The target is ORF079, or possibly one domain of it: MPEDFKEFSVKVWRTNSNMTQQDVADKLGVTKQSVIRWEKDSTELKGLQLYALAKLFNTEVDYIKAKKI

The starting binder is a 126-residue nanobody, numbered sequentially along its chain rather than by an antibody scheme: QVQLQESGGGLVQAGGSLRLSCAASGGNRAILMAAWFRQAPGKAREFAAGIIWLDGSTDYEDSVKGRFTISRDNAKNTMYLQMNSLKPEDTAVYYCAATHRLGYRVGRSASDYAYWGKGTQVTVSS

Predicted complex (target, then binder):
Amino acid sequence: MPEDFKEFSVKVWRTNSNMTQQDVADKLGVTKQSVIRWEKDSTELKGLQLYALAKLFNTEVDYIKAKKI
Amino acid sequence: QVQLQESGGGLVQAGGSLRLSCAASGGNRAILMAAWFRQAPGKAREFAAGIIWLDGSTDYEDSVKGRFTISRDNAKNTMYLQMNSLKPEDTAVYYCAATHRLGYRVGRSASDYAYWGKGTQVTVSS
């Protein structure tokens, strides 16, 4: 059966945490452009970056809009 | 851990209004669902209203729909229950509840919520 829970974009999680795109980029060691890309197209967010964001936002990977395999 | 504190309860005449507040403090994880439950004398604690924090979507128990409004202020880490057109049957202890878990819909069961306030008394006289 499908697992049903809401997912929220990186933008929603970031703004709820009072962080700028640059703040997220600095914490993850990526460019601001990467954060912008993830916020515009959640299929660009995957792999280790997704887990790093879940840790940064102190939440579950399942609650973040991303390409999940 | 998250600590919840209700305020705004009191005595009001039927037809009146009250606004309850629930301030959250402590903890390092985001609150993702929050709700008000109420317990009338001699009855079980029942869901009244709930909200999904990040998108603001709400759900209400049928007897309060149209009269009660749940809302949140993310900057103050506080949720509210605006109670209008109060009736004597709204008399109860009102509890705020919160959790870091997220479902597709607002949780209506007390077991969906991890943190609870101590409650605030609302008394509606006729």

The site on the target comprises helical residues V12, W13, T15, N16, F57 and Y63, and loop residues D4, F5, K6, F8, N58, T59 and E60. All structures and effects described here are computed, and none has been confirmed by experiment.

At the outset, the binder's CDR1 meets target N58 and E60 through N28 and R29, and target W13 and Y63 through L32. In CDR2, I52, L54, D55 and S57 gather around target K6 and F8, with L54 extending to V12, W13 and N16. Framework residue N74 hydrogen-bonds to target N16, while CDR3 residues L102, G103 and Y104 lie along target D4, K6, F8 and Y63. Every substitution is made in the binder, and each round is compared with the parent sequence, meaning the best design so far.

Round 1 makes A30P in CDR1, and predicted binding moves upward. Alanine only grazes target W13 and N16, whereas proline rests against target N58, which binder N28 and R29 already engage. Proline also restricts the backbone, so it may steady the loop beside this polar residue. P30 enters the parent sequence.

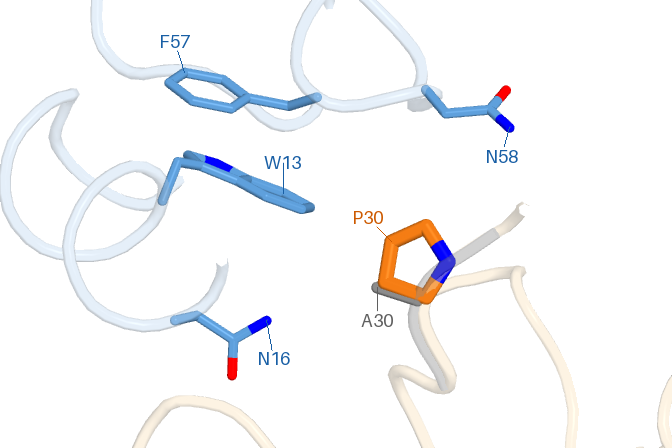
A30P is shown with target W13, N16, F57 and N58, with the old side chain in gray, the new one in orange and target residues in blue. These views use one predicted model apiece and draw its polar contacts as dashes; a bond that most other predictions lack is treated as absent in the text.

Round 2 tries A114D in CDR3, which is predicted to be neutral for binding. Neither residue keeps a steady contact with the target, so the added charge has no evident partner to attract or repel. The parent sequence keeps A114.

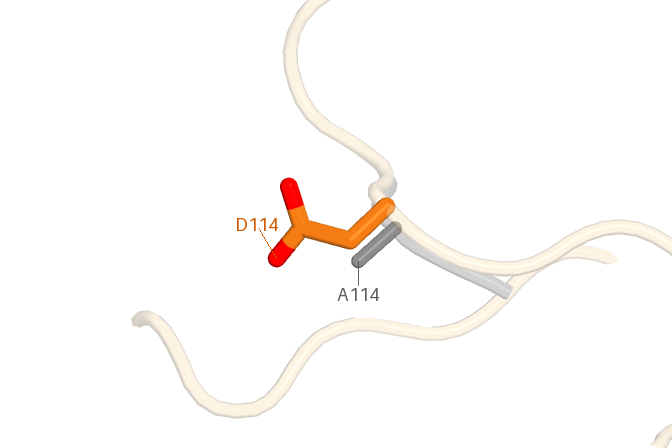
A114D is shown with no target residue close enough to draw.

Round 3 combines L32I+G103S, and the variant is expected to associate far less readily than the parent sequence. In the parent, L32 of CDR1 lies against target W13 and Y63, and G103 of CDR3 forms a backbone-to-backbone hydrogen bond with target K6. The variant has no reliably modelled placement. Isoleucine branches closer to the backbone than leucine, and serine adds a side chain where the two chains meet closely. Either could disturb the fit, and both are discarded.

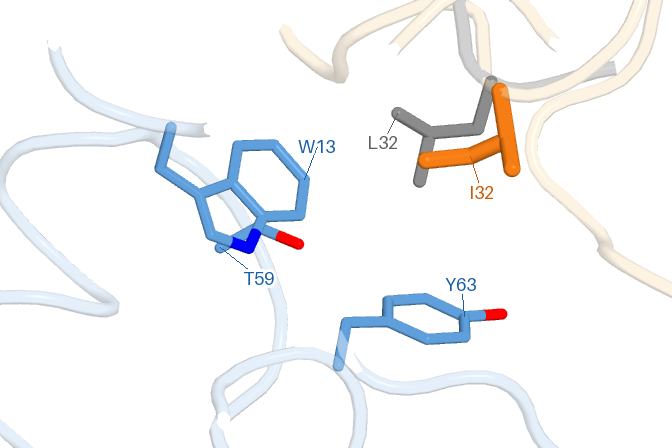
L32I is shown with target W13, T59 and Y63.

Round 4 pairs P30G+L54I, with a large predicted loss in complex formation. Parent P30 touches target N58, while L54 of CDR2 spans target F8, V12, W13 and N16. No dependable complex emerges for the variant. Glycine may loosen CDR1, and isoleucine may be the wrong shape for the largely hydrophobic patch, but their effects cannot be separated. Neither is kept.

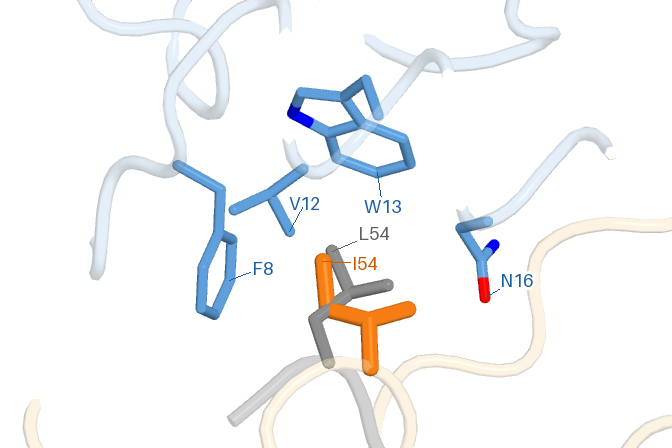
L54I is shown with target F8, V12, W13 and N16.

Round 5 introduces S57D+Y104A, and computed binding rises. In CDR2, the serine's hydrogen bond to target K6 becomes an aspartate salt bridge, joining the one from binder D55. In CDR3, alanine retains both the packing and the backbone hydrogen bond that tyrosine has with target D4 in the current parent. The new charge pair is a plausible source of the gain, although this round alone cannot establish that. Both substitutions are carried forward.

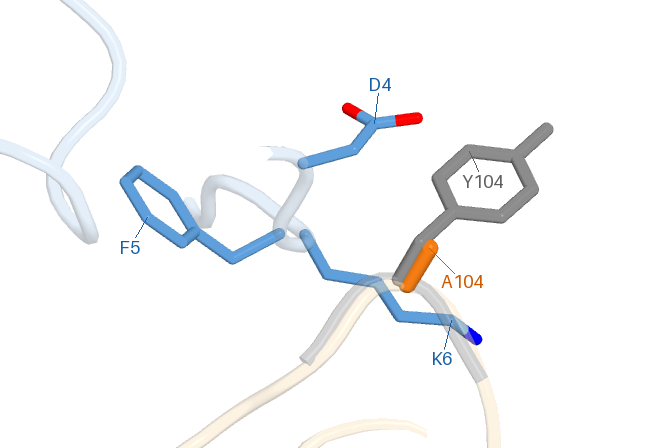
Y104A is shown with target D4, F5 and K6.

Round 6 tests L54V alone, which is predicted to be strongly detrimental to binding. Valine still touches target F8, V12 and W13 but no longer reaches N16. It is one carbon shorter and branches earlier, which suggests that hydrophobicity is not enough here and that the patch needs leucine's reach and shape. L54 stays.

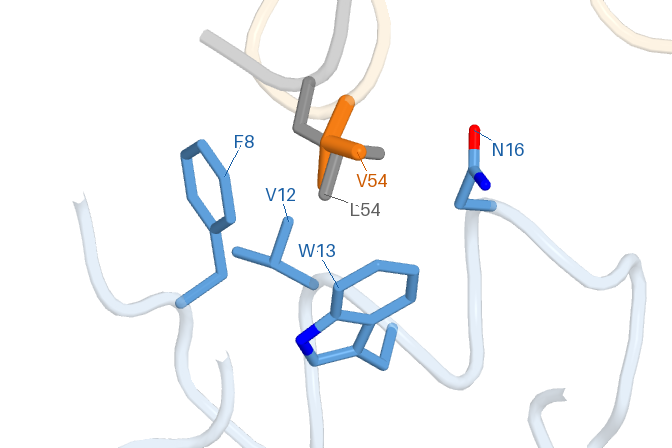
L54V is shown with target F8, V12, W13 and N16.

Round 7 makes R29Y+G103D, giving a variant modelled to associate much less readily than the parent sequence. In CDR1, tyrosine preserves the contact with target N58 but cannot replace arginine's salt bridge to target E60. At 103, the backbone hydrogen bond to target K6 disappears, and aspartate merely brushes K6 and the like-charged D4. Each substitution removes an interaction, so neither can take the blame alone. Both are dropped.

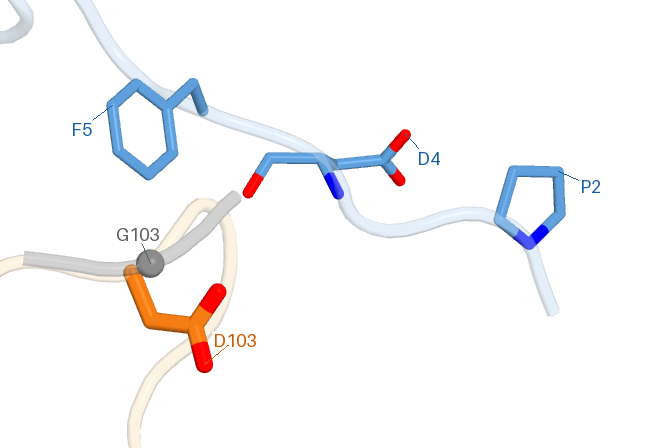
G103D is shown with target P2, D4 and F5.

Round 8 tries N28Y in CDR1, with essentially no predicted difference in complex formation. The hydrogen bond to target N58 comes from the binder's backbone and survives the exchange, which probably explains the tolerance. Neighbouring R29 stops packing against N58, at no evident net cost. The parent sequence retains N28.

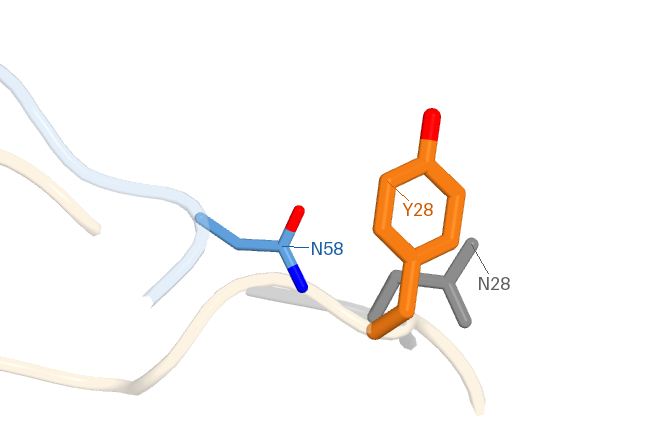
N28Y is shown with target N58.

Round 9 introduces A104R, and predicted binding stays about level. Arginine keeps the backbone hydrogen bond and packing with target D4 and adds a salt bridge to it. An exposed charge pair can gain little once the costs of shedding water and ordering a long side chain are paid, which may be the case here. A104 remains.

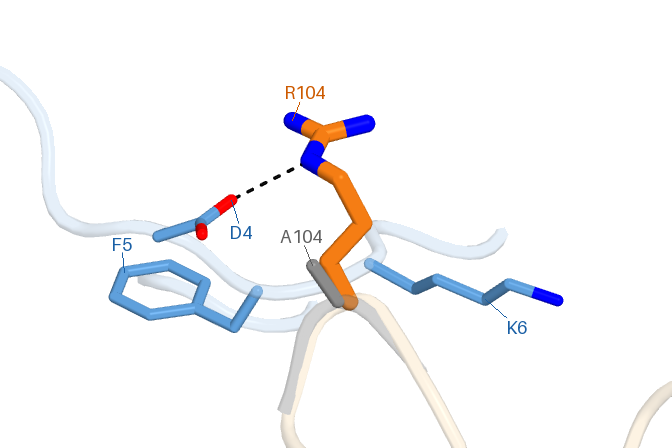
A104R is shown with target D4, F5 and K6.

Round 10 places the opposite charge there with A104E, which is predicted to be detrimental to binding. The backbone bond and packing persist, but glutamate brings a negative charge close to target D4. Repulsion is the likely explanation, so this position can apparently penalize one charge without rewarding the other. The substitution is not kept.

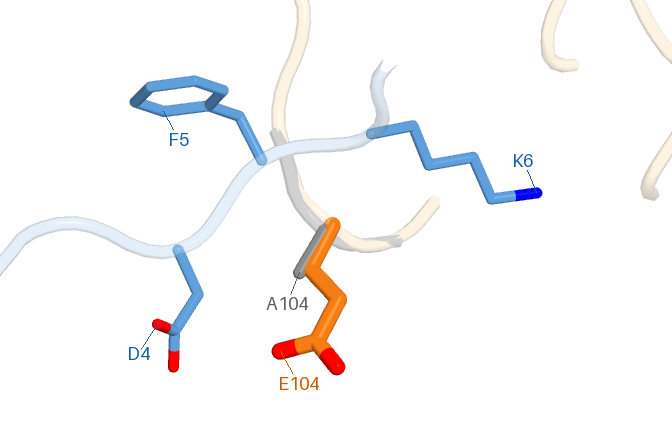
A104E is shown with target D4, F5 and K6.

Round 11 tests L54K, and the variant is expected to associate far less readily than the parent sequence. Leucine's contacts with target F8, V12, W13 and N16 give way to a complex too uncertain to interpret. Lysine has length, but it lacks leucine's branched end and would bring a charge onto a mostly nonpolar surface. Together with the valine result, this points to a need for both shape and hydrophobicity. L54 is retained.

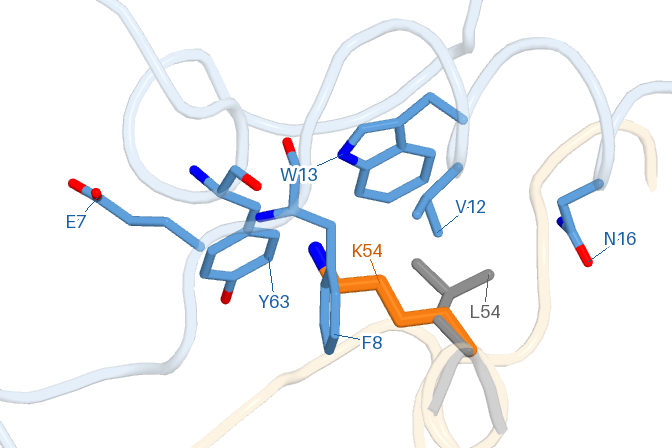
L54K, overlaid on the parent's pose, is shown with target E7, F8, V12, W13, N16 and Y63.

Round 12 restores tyrosine with A104Y, making no appreciable difference to computed complex formation. Both residues pack against target D4 and bond to its backbone. Since tyrosine and alanine perform alike when binder D57 is present, the gain in round 5 can reasonably be assigned to S57D. The parent sequence keeps A104.

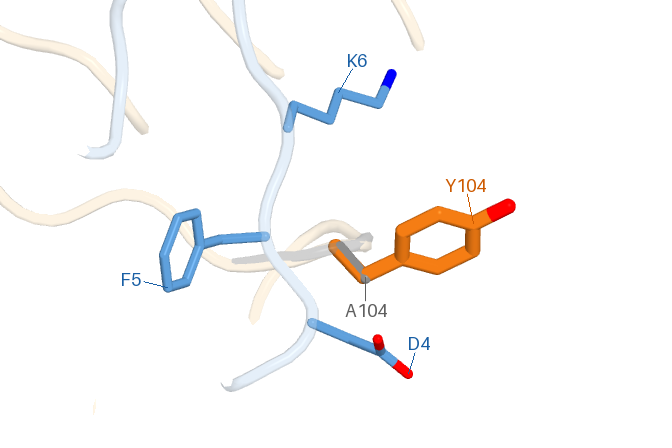
A104Y is shown with target D4, F5 and K6.

Round 13 makes I52L in CDR2, and predicted binding goes down. Isoleucine touches both target K6 and F8, whereas leucine touches only K6. The two are isomers, so the likely issue is the position of the branch, with isoleucine fitting this spot better. I52 stays.

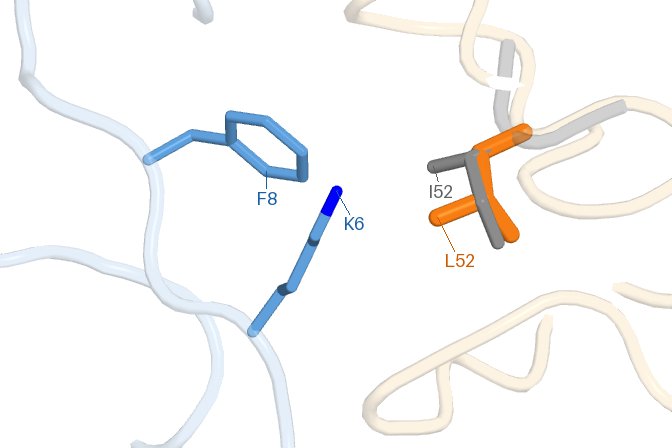
I52L is shown with target K6 and F8.

Round 14 tries L102F in CDR3, which is predicted to be severely detrimental to binding. Leucine nestles among target K6, F8 and Y63, and its backbone hydrogen-bonds to Y63. With phenylalanine, the binder finds no trustworthy position on the target. A larger, rigid ring may simply not fit between these residues. The parent sequence keeps L102.

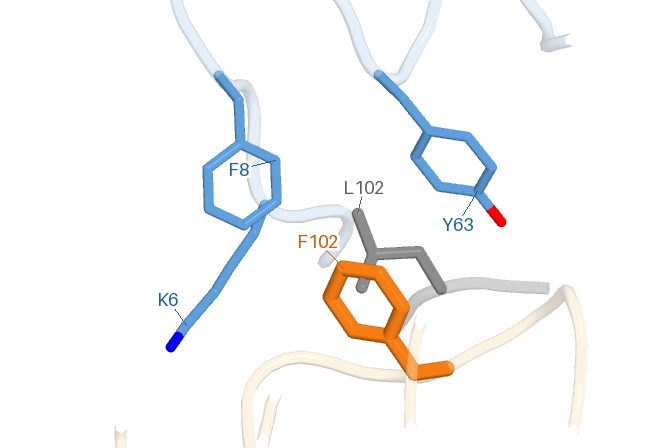
L102F is shown with target K6, F8 and Y63.

Round 15 combines M33I+G107K, and the variant is modelled to associate more readily than the parent sequence. Neither position 33 in CDR1 nor 107 in CDR3 has a lasting target contact, before or after. Elsewhere, binder I52 loses its contact with target F8, and binder L102 its contact with target K6. The contacts therefore do not explain the gain, and they caution against attributing the I52L result to F8 alone. An indirect effect on loop conformation is possible, with neither substitution individually credited. Both join the parent sequence.

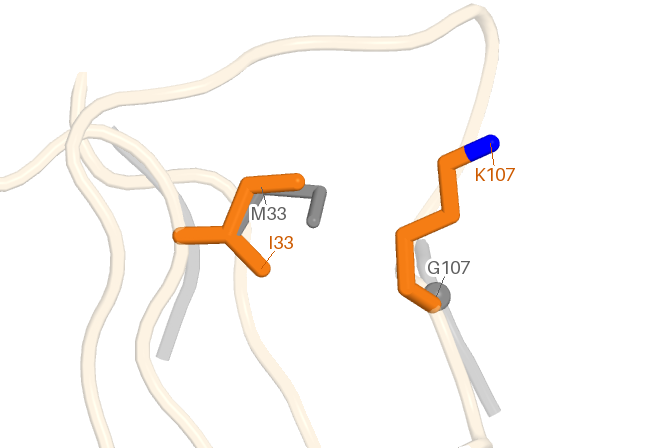
M33I and G107K are shown with no target residue close enough to draw.

Round 16 pairs L54V+D55G in CDR2, with a large expected loss in complex formation. In the parent, L54 covers the hydrophobic patch, while D55 forms a salt bridge with target K6 and leans on target F8. The variant yields no reliable bound arrangement. L54V was already very costly alone, so the contribution of D55G remains unknown. Neither is adopted.

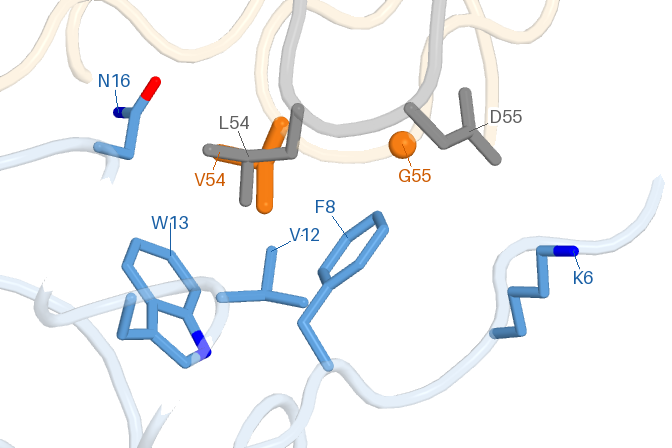
L54V and D55G are shown with target K6, F8, V12, W13 and N16.

Round 17 tests L102I, and predicted binding falls sharply. Isoleucine touches target F8 and Y63 and picks up K6, but the backbone hydrogen bond to Y63 is lost. Binder A104 also stops packing against target D4, while binder P30 gains a contact with target W13. Branching next to the backbone may displace CDR3 in a way the added contacts cannot offset. As with phenylalanine, the inference is that this space suits leucine's particular shape. L102 stays.

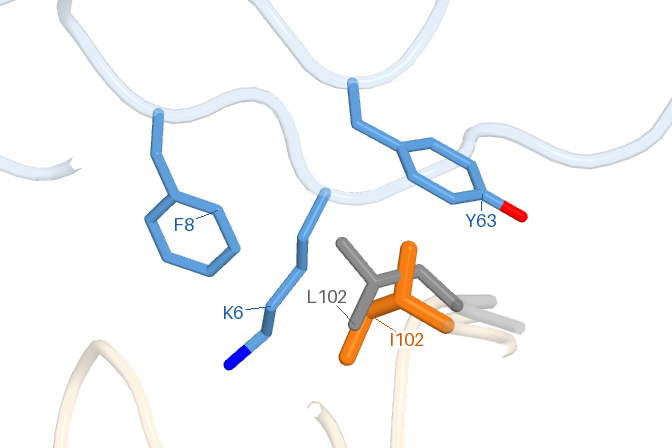
L102I is shown with target K6, F8 and Y63.

The best design overall is the round 15 variant, carrying A30P+M33I+S57D+Y104A+G107K. Its interface is modelled with confidence, and it is predicted to bind far better than the starting nanobody.

Its sequence is: QVQLQESGGGLVQAGGSLRLSCAASGGNRPILIAAWFRQAPGKAREFAAGIIWLDGDTDYEDSVKGRFTISRDNAKNTMYLQMNSLKPEDTAVYYCAATHRLGARVKRSASDYAYWGKGTQVTVSS

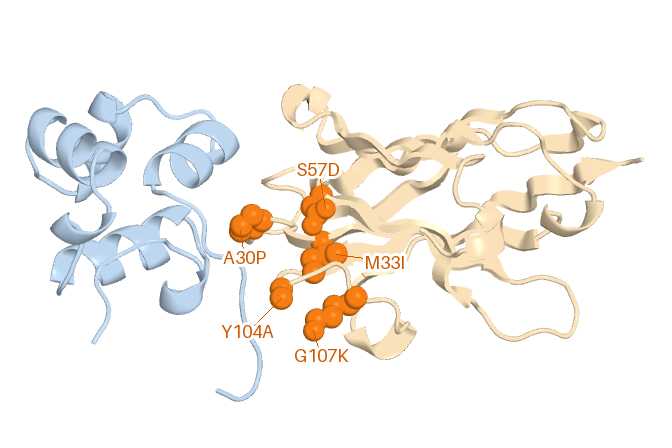
The whole final complex is shown with the target in pale blue, the binder in pale orange and side chains that differ from the start as orange spheres.

For this target, the predictions favor precisely shaped aliphatic side chains against its aromatic residues. The clearest requirements are leucine at binder position 54, across target F8, V12, W13 and N16, and leucine at 102, against target F8 and Y63. Isoleucine is preferred to leucine at 52. Around this core, the predictions favor aspartate at 57, joining binder D55 at target K6, and proline at 30 beside target N58. I33 and K107 are favored as a pair, without direct contact. Binder L32 against target W13 and Y63, R29 opposite target E60, D55 at target K6 and G103 along the K6 backbone are prudent to keep, though they were changed only in combinations.

Positions 28 and 104, which bond through their backbones, appear more permissive, and the non-contacting position 114 tolerates aspartate. The predictions argue against a negative charge at 104 beside target D4, a shorter or positively charged residue at 54, and phenylalanine or isoleucine at 102. In the hydrophobic core, even a substitution that looks conservative can carry a large predicted cost.